# Side-chain changes in a minibinder against a nuclear transport factor 2 family protein

The target is a nuclear transport factor 2 family protein from Eubacteriales.

Target sequence: MNPLTNYAEVFNKNDSKLFAELFADDCIFYDTAPTCAGMDPMFVRGKEGVDMIFNMYFHSMPMSAKPVSLNGNVLDYIICYPGIEIPCRGELLEEKDGKIARYHVCYRAE

Starting minibinder sequence: NPYLPILVAAHEFGAQLMEFFPEPVSKEQLRAMRKELNEAFEEFERAAYGENGNEVGANLEEAKEILREALERIREILAQ

Co-folded model of the target and the binder:
């Protein structure tokens, strides 16, 4: 079972604890997409870290994820904020017990 | 776009917050950090967006200060 199948659906519930359950306890989440807007990459370790950072985002901004395609371990999607759309490519690099163990996101220029 | 500076401010705070997670923290520390973050972001929202969302970005410097102060309180939690 590919844990990215429901990624956008779960993201759109805007519940950081629920979203973090997609991830393994000792996961690595690395996101370089913010660099397209001059922001630093986001490096998150552990399910608790995912819960914490997304608690911040879901509280501070109305945001959603629009899935575009899932090909193997690569999910293409768009993160939407008011007036801002960020095309993203998420790559599942490691899976553990049906959960995301290592996941890298980059800006999808194509 | 008045939302972009707000996103940048939240993102910078988040990046700094994640620097505190190079090692596991206790469940008690996580609970305390979550409480601080919830409280800080309620105030951040009021400052960054104003009441009813009519003042987007008008008080951005106040909103940034709220996050800076929250980060200081989180550092104290992690120093326990």
């Amino acid at each position: 079972m590919n844990p990215l199948t429901n990624y956008a659906e779960v993201f759109n519930k805007n519940d950081s604890k629920l979203f973090a359950e997609l991830f393994a306890d000792d996961c690595i989440f690395y996101d370089t997409a913010p660099t397209c807007a001059g922001m630093d990459p986001m490096f998150v370790r552990g399910k608790e870290g995912v819960d914490m950072i997304f608690n911040m985002y879901f509280h501070s901004m109305p945001m959603s994820a629009k899935p575009v395609s899932l090909n193997g371990n690569v999910l293409d999607y768009i993160i939407c904020y008011p007036g801002i759309e960020i095309p993203c490519r998420g790559e599942l690099l490691e899976e553990k017990d049906g959960k995301i163990a290592r996941y890298h996101v980059c800006y999808r220029a194509e | 776009n008045p939302y972009l500076p707000i996103l940048v401010a939240a993102h910078e705070f988040g990046a700094q917050l994640m620097e505190f997670f190079p090692e596991p923290v206790s469940k008690e520390q996580l609970r305390a950090m979550r409480k601080e973050l919830n409280e800080a972001f309620e105030e951040f929202e009021r400052a960054a967006y104003g009441e009813n969302g009519n003042e987007v970005g008008a008080n951005l410097e106040e909103a940034k200060e709220i996050l800076r102060e929250a980060l200081e309180r989180i550092r104290e939690i992690l120093a326990q």

Every structure and binding effect described here is a computational prediction, not a measurement.

## The first helix and the contact with target Asn55

Ala15→Arg in the binder's first helix is predicted to be beneficial, and this candidate becomes the current lead. Alanine only grazes target Met42. Arginine lies against Met42 and Asp40, forms a salt bridge with Asp40 and hydrogen-bonds to the Pro41 backbone. Its reach and positive charge probably suit this acidic target loop.

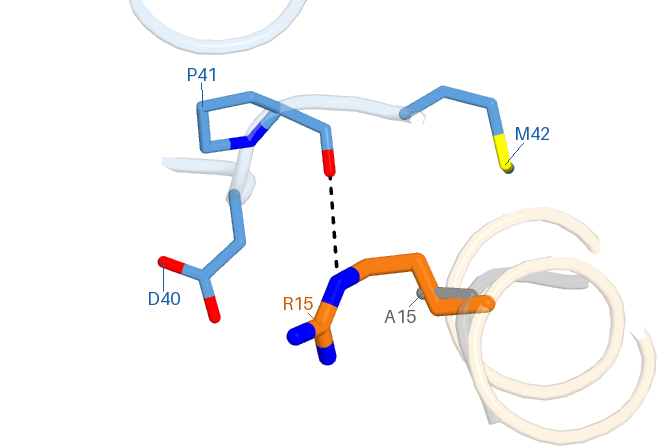
Ala15→Arg beside target Asp40, Pro41 and Met42, with the old side chain gray, the new one orange and target residues blue. Only one of the repeated predictions is pictured each time, with dashes for its possible hydrogen bonds; only those that persist from model to model count as bonds in the text.

With Ala10→Leu, in the same helix, computed binding goes up and the change is kept. Alanine hardly reaches target Met56 and Ser60, whereas leucine rests against both and against Met61. The larger nonpolar side chain appears to fill space beside the methionines.

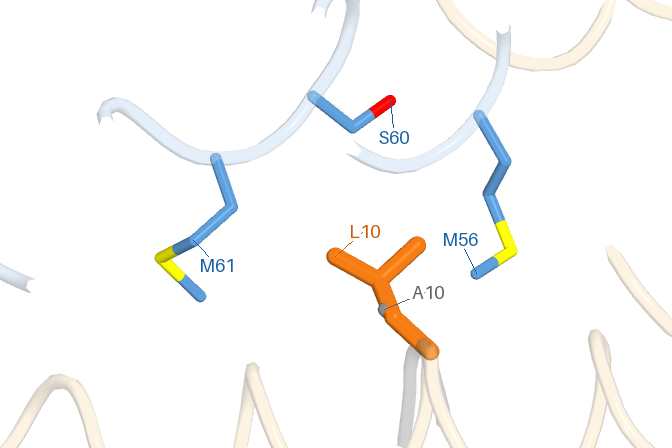
Ala10→Leu with target Met56, Ser60 and Met61.

Asn38→Arg, in the binder's second helix, is predicted to be deleterious. Asparagine hydrogen-bonds to target Asn55, but arginine finds no stable partner, and binder Arg34 also loses its hydrogen bond to Asn55. A short amide seems better matched to this site.

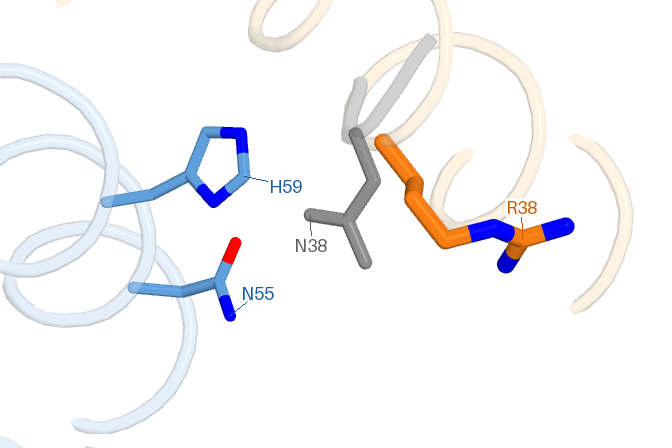
Asn38→Arg with target Asn55 and His59.

Computed binding goes down with Arg15→Tyr, so arginine stays. Tyrosine still touches target Asp40 but gives up the salt bridge, the Pro41 backbone bond and the Met42 contact. This suggests that bulk alone cannot replace a flexible, charged side chain.

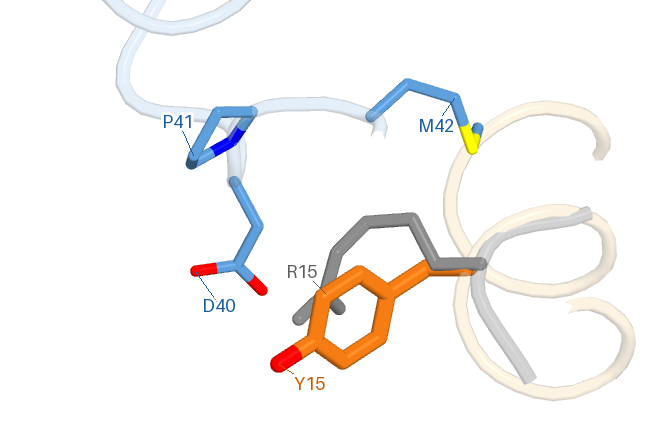
Arg15→Tyr with target Asp40, Pro41 and Met42.

Ile6→Met, early in the first helix, lowers computed binding. Isoleucine sits against target Met61, which methionine only brushes. The branched, more rigid side chain may hold this contact more steadily.

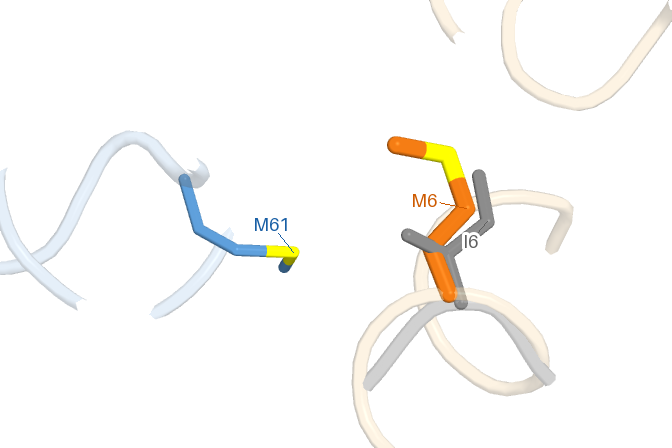
Ile6→Met with target Met61.

The change Asn38→Met is predicted to be deleterious. Methionine cannot reproduce the amide's hydrogen bond and makes only glancing contact with target Asn55 and His59. As with arginine here, binder Arg34 also loses its bond to Asn55, which points to a role for these polar contacts.

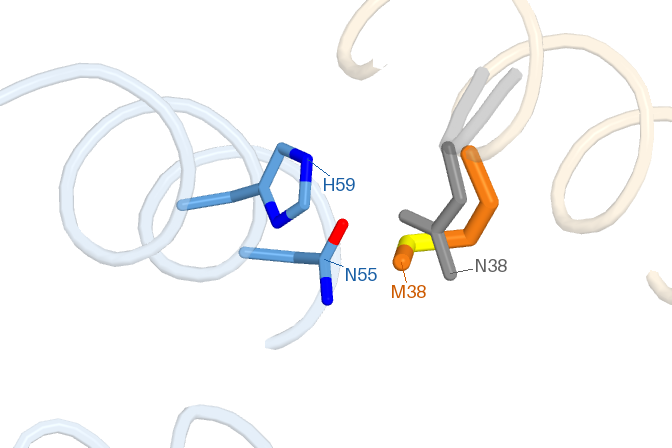
Asn38→Met with target Asn55 and His59.

## The methionine-rich surface and neighboring loops

Computed binding goes down sharply for Leu10→Phe/Phe21→Gln/Leu30→His/Asn38→Gln. Binder Phe10 retains leucine's partners and adds target Tyr57, while binder His30 hydrogen-bonds to target Glu48, which leucine simply touches. Binder Gln21, however, loses the ring's contacts with target Glu48, Gly49 and Met52, and binder Gln38 fails to keep the Asn55 bond. These losses are plausible causes, but no change is tested separately.

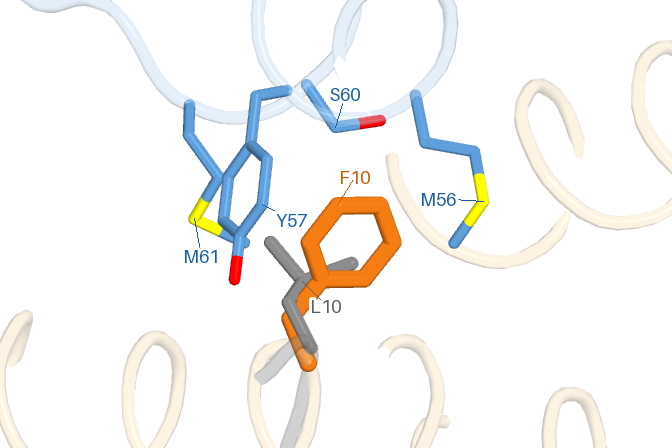
Leu10→Phe with target Met56, Tyr57, Ser60 and Met61.

At the binder's N terminus, Asn1→Gln is predicted to be neutral and is not adopted. Both amides hydrogen-bond to the backbone of target Gly83 and touch Ile84. Glutamine loses the bond to the Pro82 backbone but adds packing against Gly83, apparently a roughly even exchange.

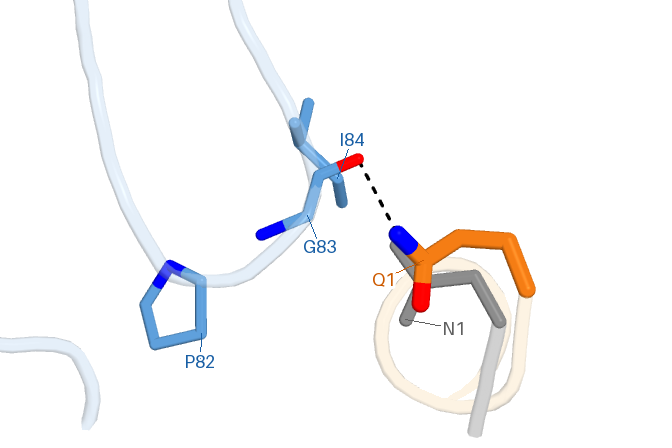
Asn1→Gln with target Pro82, Gly83 and Ile84.

Leu10→Gln sends computed binding down relative to the current lead. Glutamine stays against target Met56 and hydrogen-bonds to Ser60, but no longer contacts Met61. Binder His11 also loses its bond to target Tyr57. The new polar interaction seems not to repay the lost nonpolar contact.

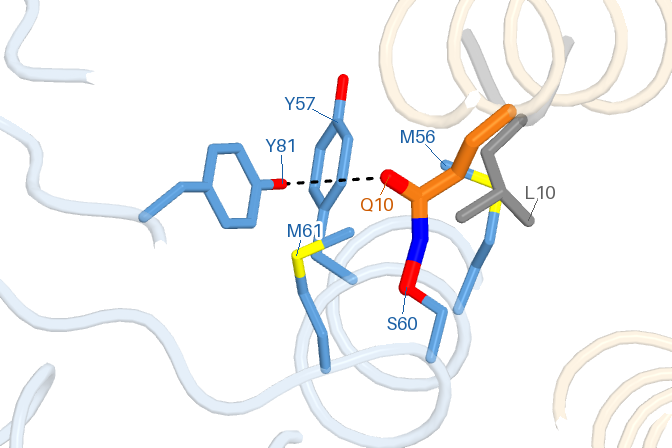
Leu10→Gln with target Met56, Tyr57, Ser60, Met61 and Tyr81.

The candidate Gly14→Phe/Phe21→Asp/Leu30→Tyr/Leu37→Phe is predicted to be strongly deleterious. Where glycine makes little contact, binder Phe14 meets target Met42, Met52, Ile53 and Met56. Binder Phe37 extends a faint Met52 contact into packing against Met52 and Met56, and binder Tyr30 stays on target Glu48. Binder Asp21, however, keeps none of phenylalanine's contacts and brings negative charge to a site near Glu48. Binder Phe13 and Met18 also part from target Met56 and Val44, respectively. Loss of the Phe21 ring and crowding by the new rings may both contribute.

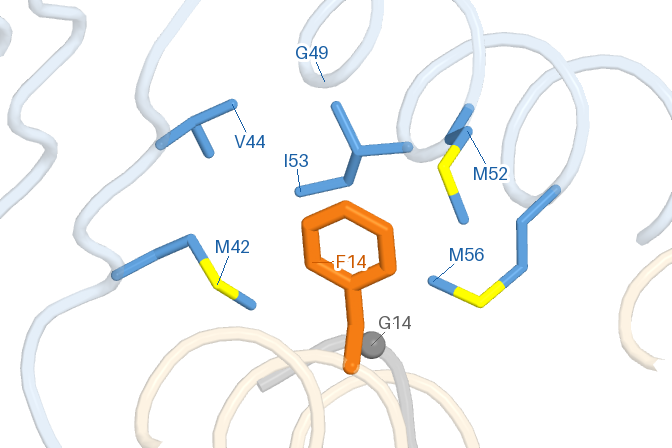
Gly14→Phe with target residues including Met42, Met52, Ile53 and Met56.

With Met18→Asp, in the first helix, computed binding goes down steeply. Methionine nestles against target Val44, Gly49 and Ile53, whereas aspartate only skims Phe43, Val44 and Arg45. Nearby, binder Phe21 loses its contacts with target Arg45 and Glu48. A short carboxylate probably leaves this hydrophobic patch unfilled and is costly to remove from water.

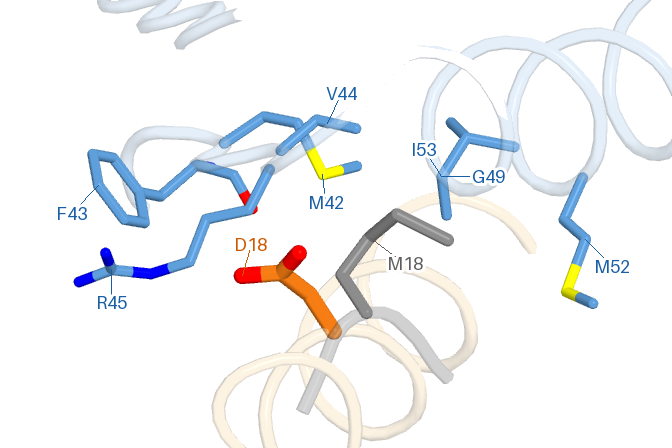
Met18→Asp with target residues including Phe43, Val44, Arg45, Gly49 and Ile53.

Val8→Ile leaves computed binding essentially unchanged, and valine is retained. Either side chain reaches from the first helix to target Met39, and the extra carbon finds no new partner.

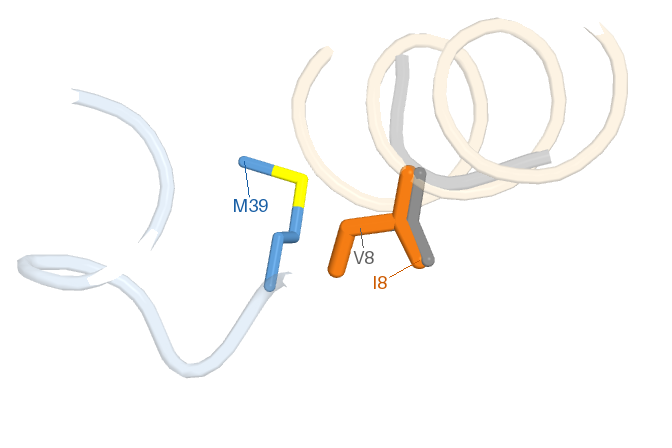
Val8→Ile with target Met39.

## Both binder helices along the target helix

Phe41→Leu, in the second helix, is predicted to be beneficial and joins Arg15 and Leu10 in the current lead. Leucine contacts target Met56 and His59 just as phenylalanine does, so the local partners do not explain the gain. Binder Met18 and Met33 now touch target Met52, possibly because the smaller residue lets the helices settle differently.

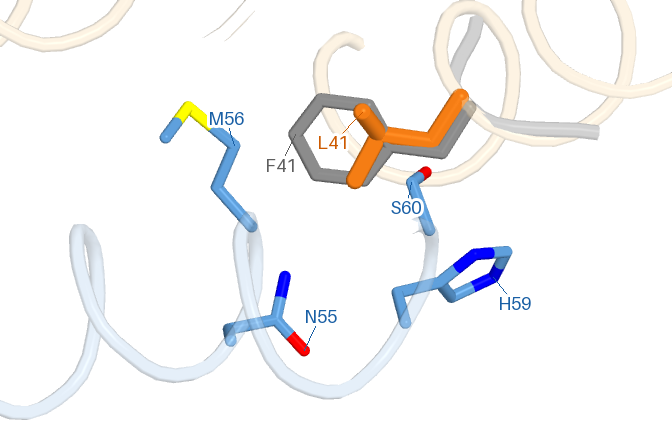
Phe41→Leu with target Asn55, Met56, His59 and Ser60.

The adjacent change Glu42→Asp is predicted to be neutral, leaving the current lead in place. Aspartate hydrogen-bonds to target His59, which glutamate scarcely contacts. Competition from water may limit what this bond is worth.

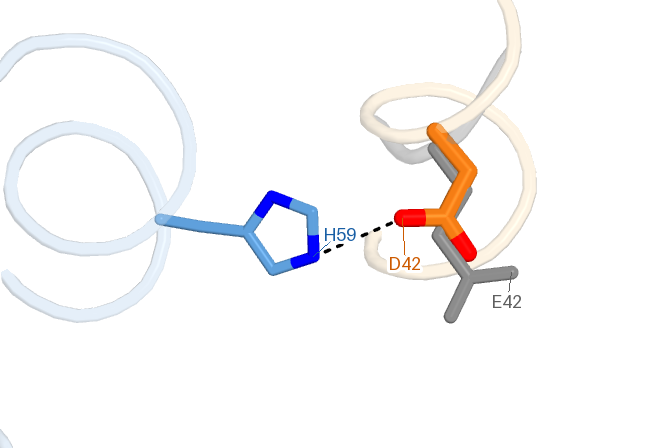
Glu42→Asp with target His59.

For Leu7→Phe/Leu10→Tyr/Phe13→His/Arg15→Tyr, all in the first helix, computed binding falls far below that of the current lead. In the lead, binder Leu7 touches target Met39, Met61 and Tyr81, binder Leu10 and Phe13 meet target Met56, and binder Arg15 pairs with target Asp40. The candidate cannot be placed reliably on the target, so its contacts are unknown. Arg15→Tyr alone is predicted to be deleterious in an earlier lead, but the share of each change here is unresolved.

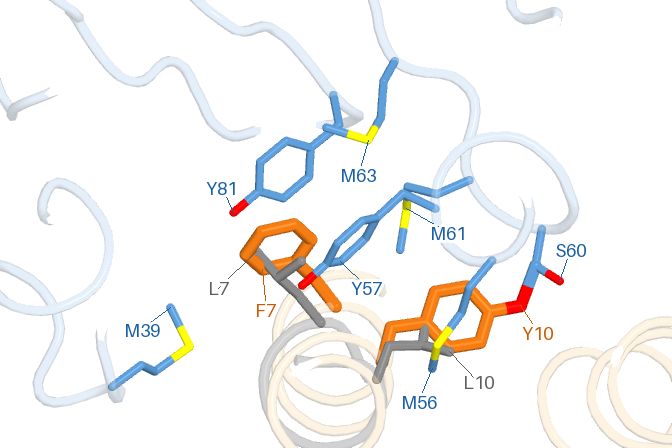
Leu7→Phe/Leu10→Tyr with target residues including Met39, Met56, Ser60, Met61 and Tyr81.

Arg34→Ile, in the second helix, is predicted to be deleterious. Arginine forms a salt bridge with target Asp51, although it also lies near the like-charged target Lys17. Isoleucine has neither interaction and only brushes target Met52. Trading a polar residue for a nonpolar one with little to rest against may account for the drop.

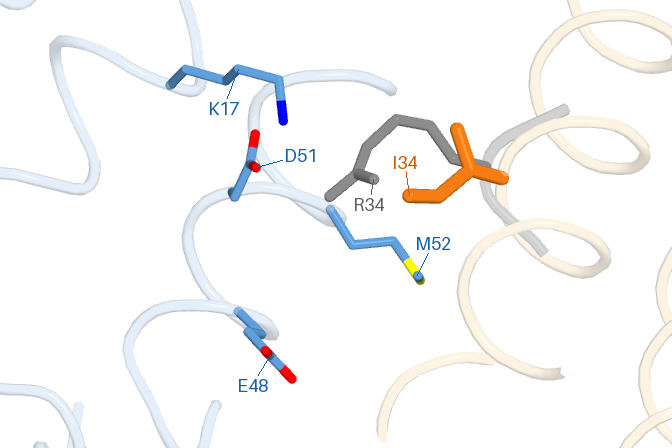
Arg34→Ile with target Lys17, Glu48, Asp51 and Met52.

Computed binding goes up with Pro22→Glu/Arg34→Asn/Glu42→Asp/Glu45→Val, and all four changes are kept. Binder Glu22 has only a trace of proline's contact with target Arg45. Binder Asn34, like isoleucine, grazes target Met52 and loses both the Asp51 salt bridge and the like-charge encounter with Lys17. Binder Asp42 hydrogen-bonds to target His59, though that change alone is predicted to be neutral. Binder Val45 still touches target Ser60 but lacks glutamate's hydrogen bonds to His59 and Ser60. The contacts do not explain the gain, and no single change can be credited.

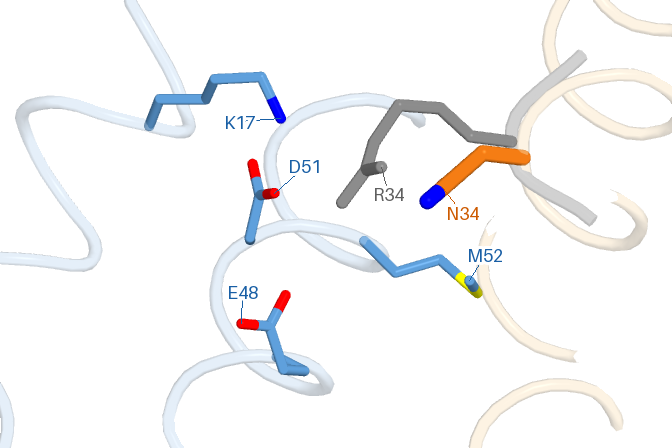
Arg34→Asn with target Lys17, Glu48, Asp51 and Met52.

## The interface as a whole

The best design overall carries Ala10→Leu/Ala15→Arg/Pro22→Glu/Arg34→Asn/Phe41→Leu/Glu42→Asp/Glu45→Val. Its computed binding is far above that of the starting design, and its interface is modelled with confidence.

Final minibinder sequence: NPYLPILVALHEFGRQLMEFFEEPVSKEQLRAMNKELNEALDEFVRAAYGENGNEVGANLEEAKEILREALERIREILAQ

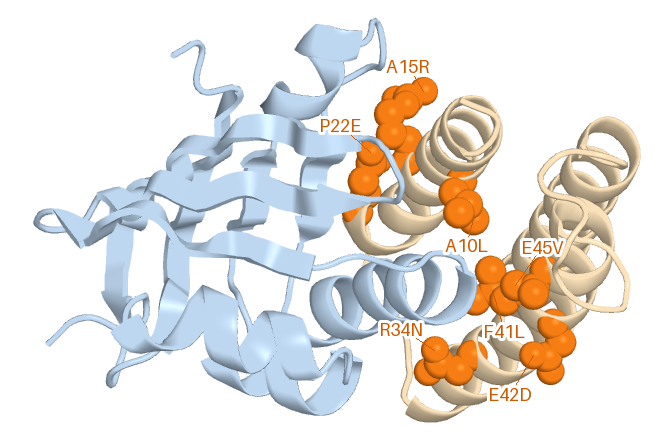
The final complex, with the target pale blue, the binder pale orange and side chains that differ from the start as orange spheres.

The predictions favor a binder that covers the target's methionine-rich surface with well-fitted nonpolar side chains. On the first helix, these include Met18 against target Val44, Gly49, Met52 and Ile53, Leu10 against target Met56 and Met61, and Ile6 against target Met61. On the second, leucine is preferred to phenylalanine at position 41. Binder Phe21 also appears worth keeping, although it is replaced only alongside other changes.

Among polar contacts, the predictions favor a long, positive side chain at binder position 15 for target Asp40, and the short amide of Asn38 for target Asn55. Binder positions 1, 8 and 42 accept conservative changes. Position 34 disfavors isoleucine, yet its salt bridge is dispensable in the final combination.

The predictions argue against aspartate at binder position 18 above all, and also against glutamine at 10, tyrosine at 15, longer side chains at 38 and the tested combinations that add several aromatic rings. An extra hydrogen bond or a bulkier residue does not in itself raise computed binding.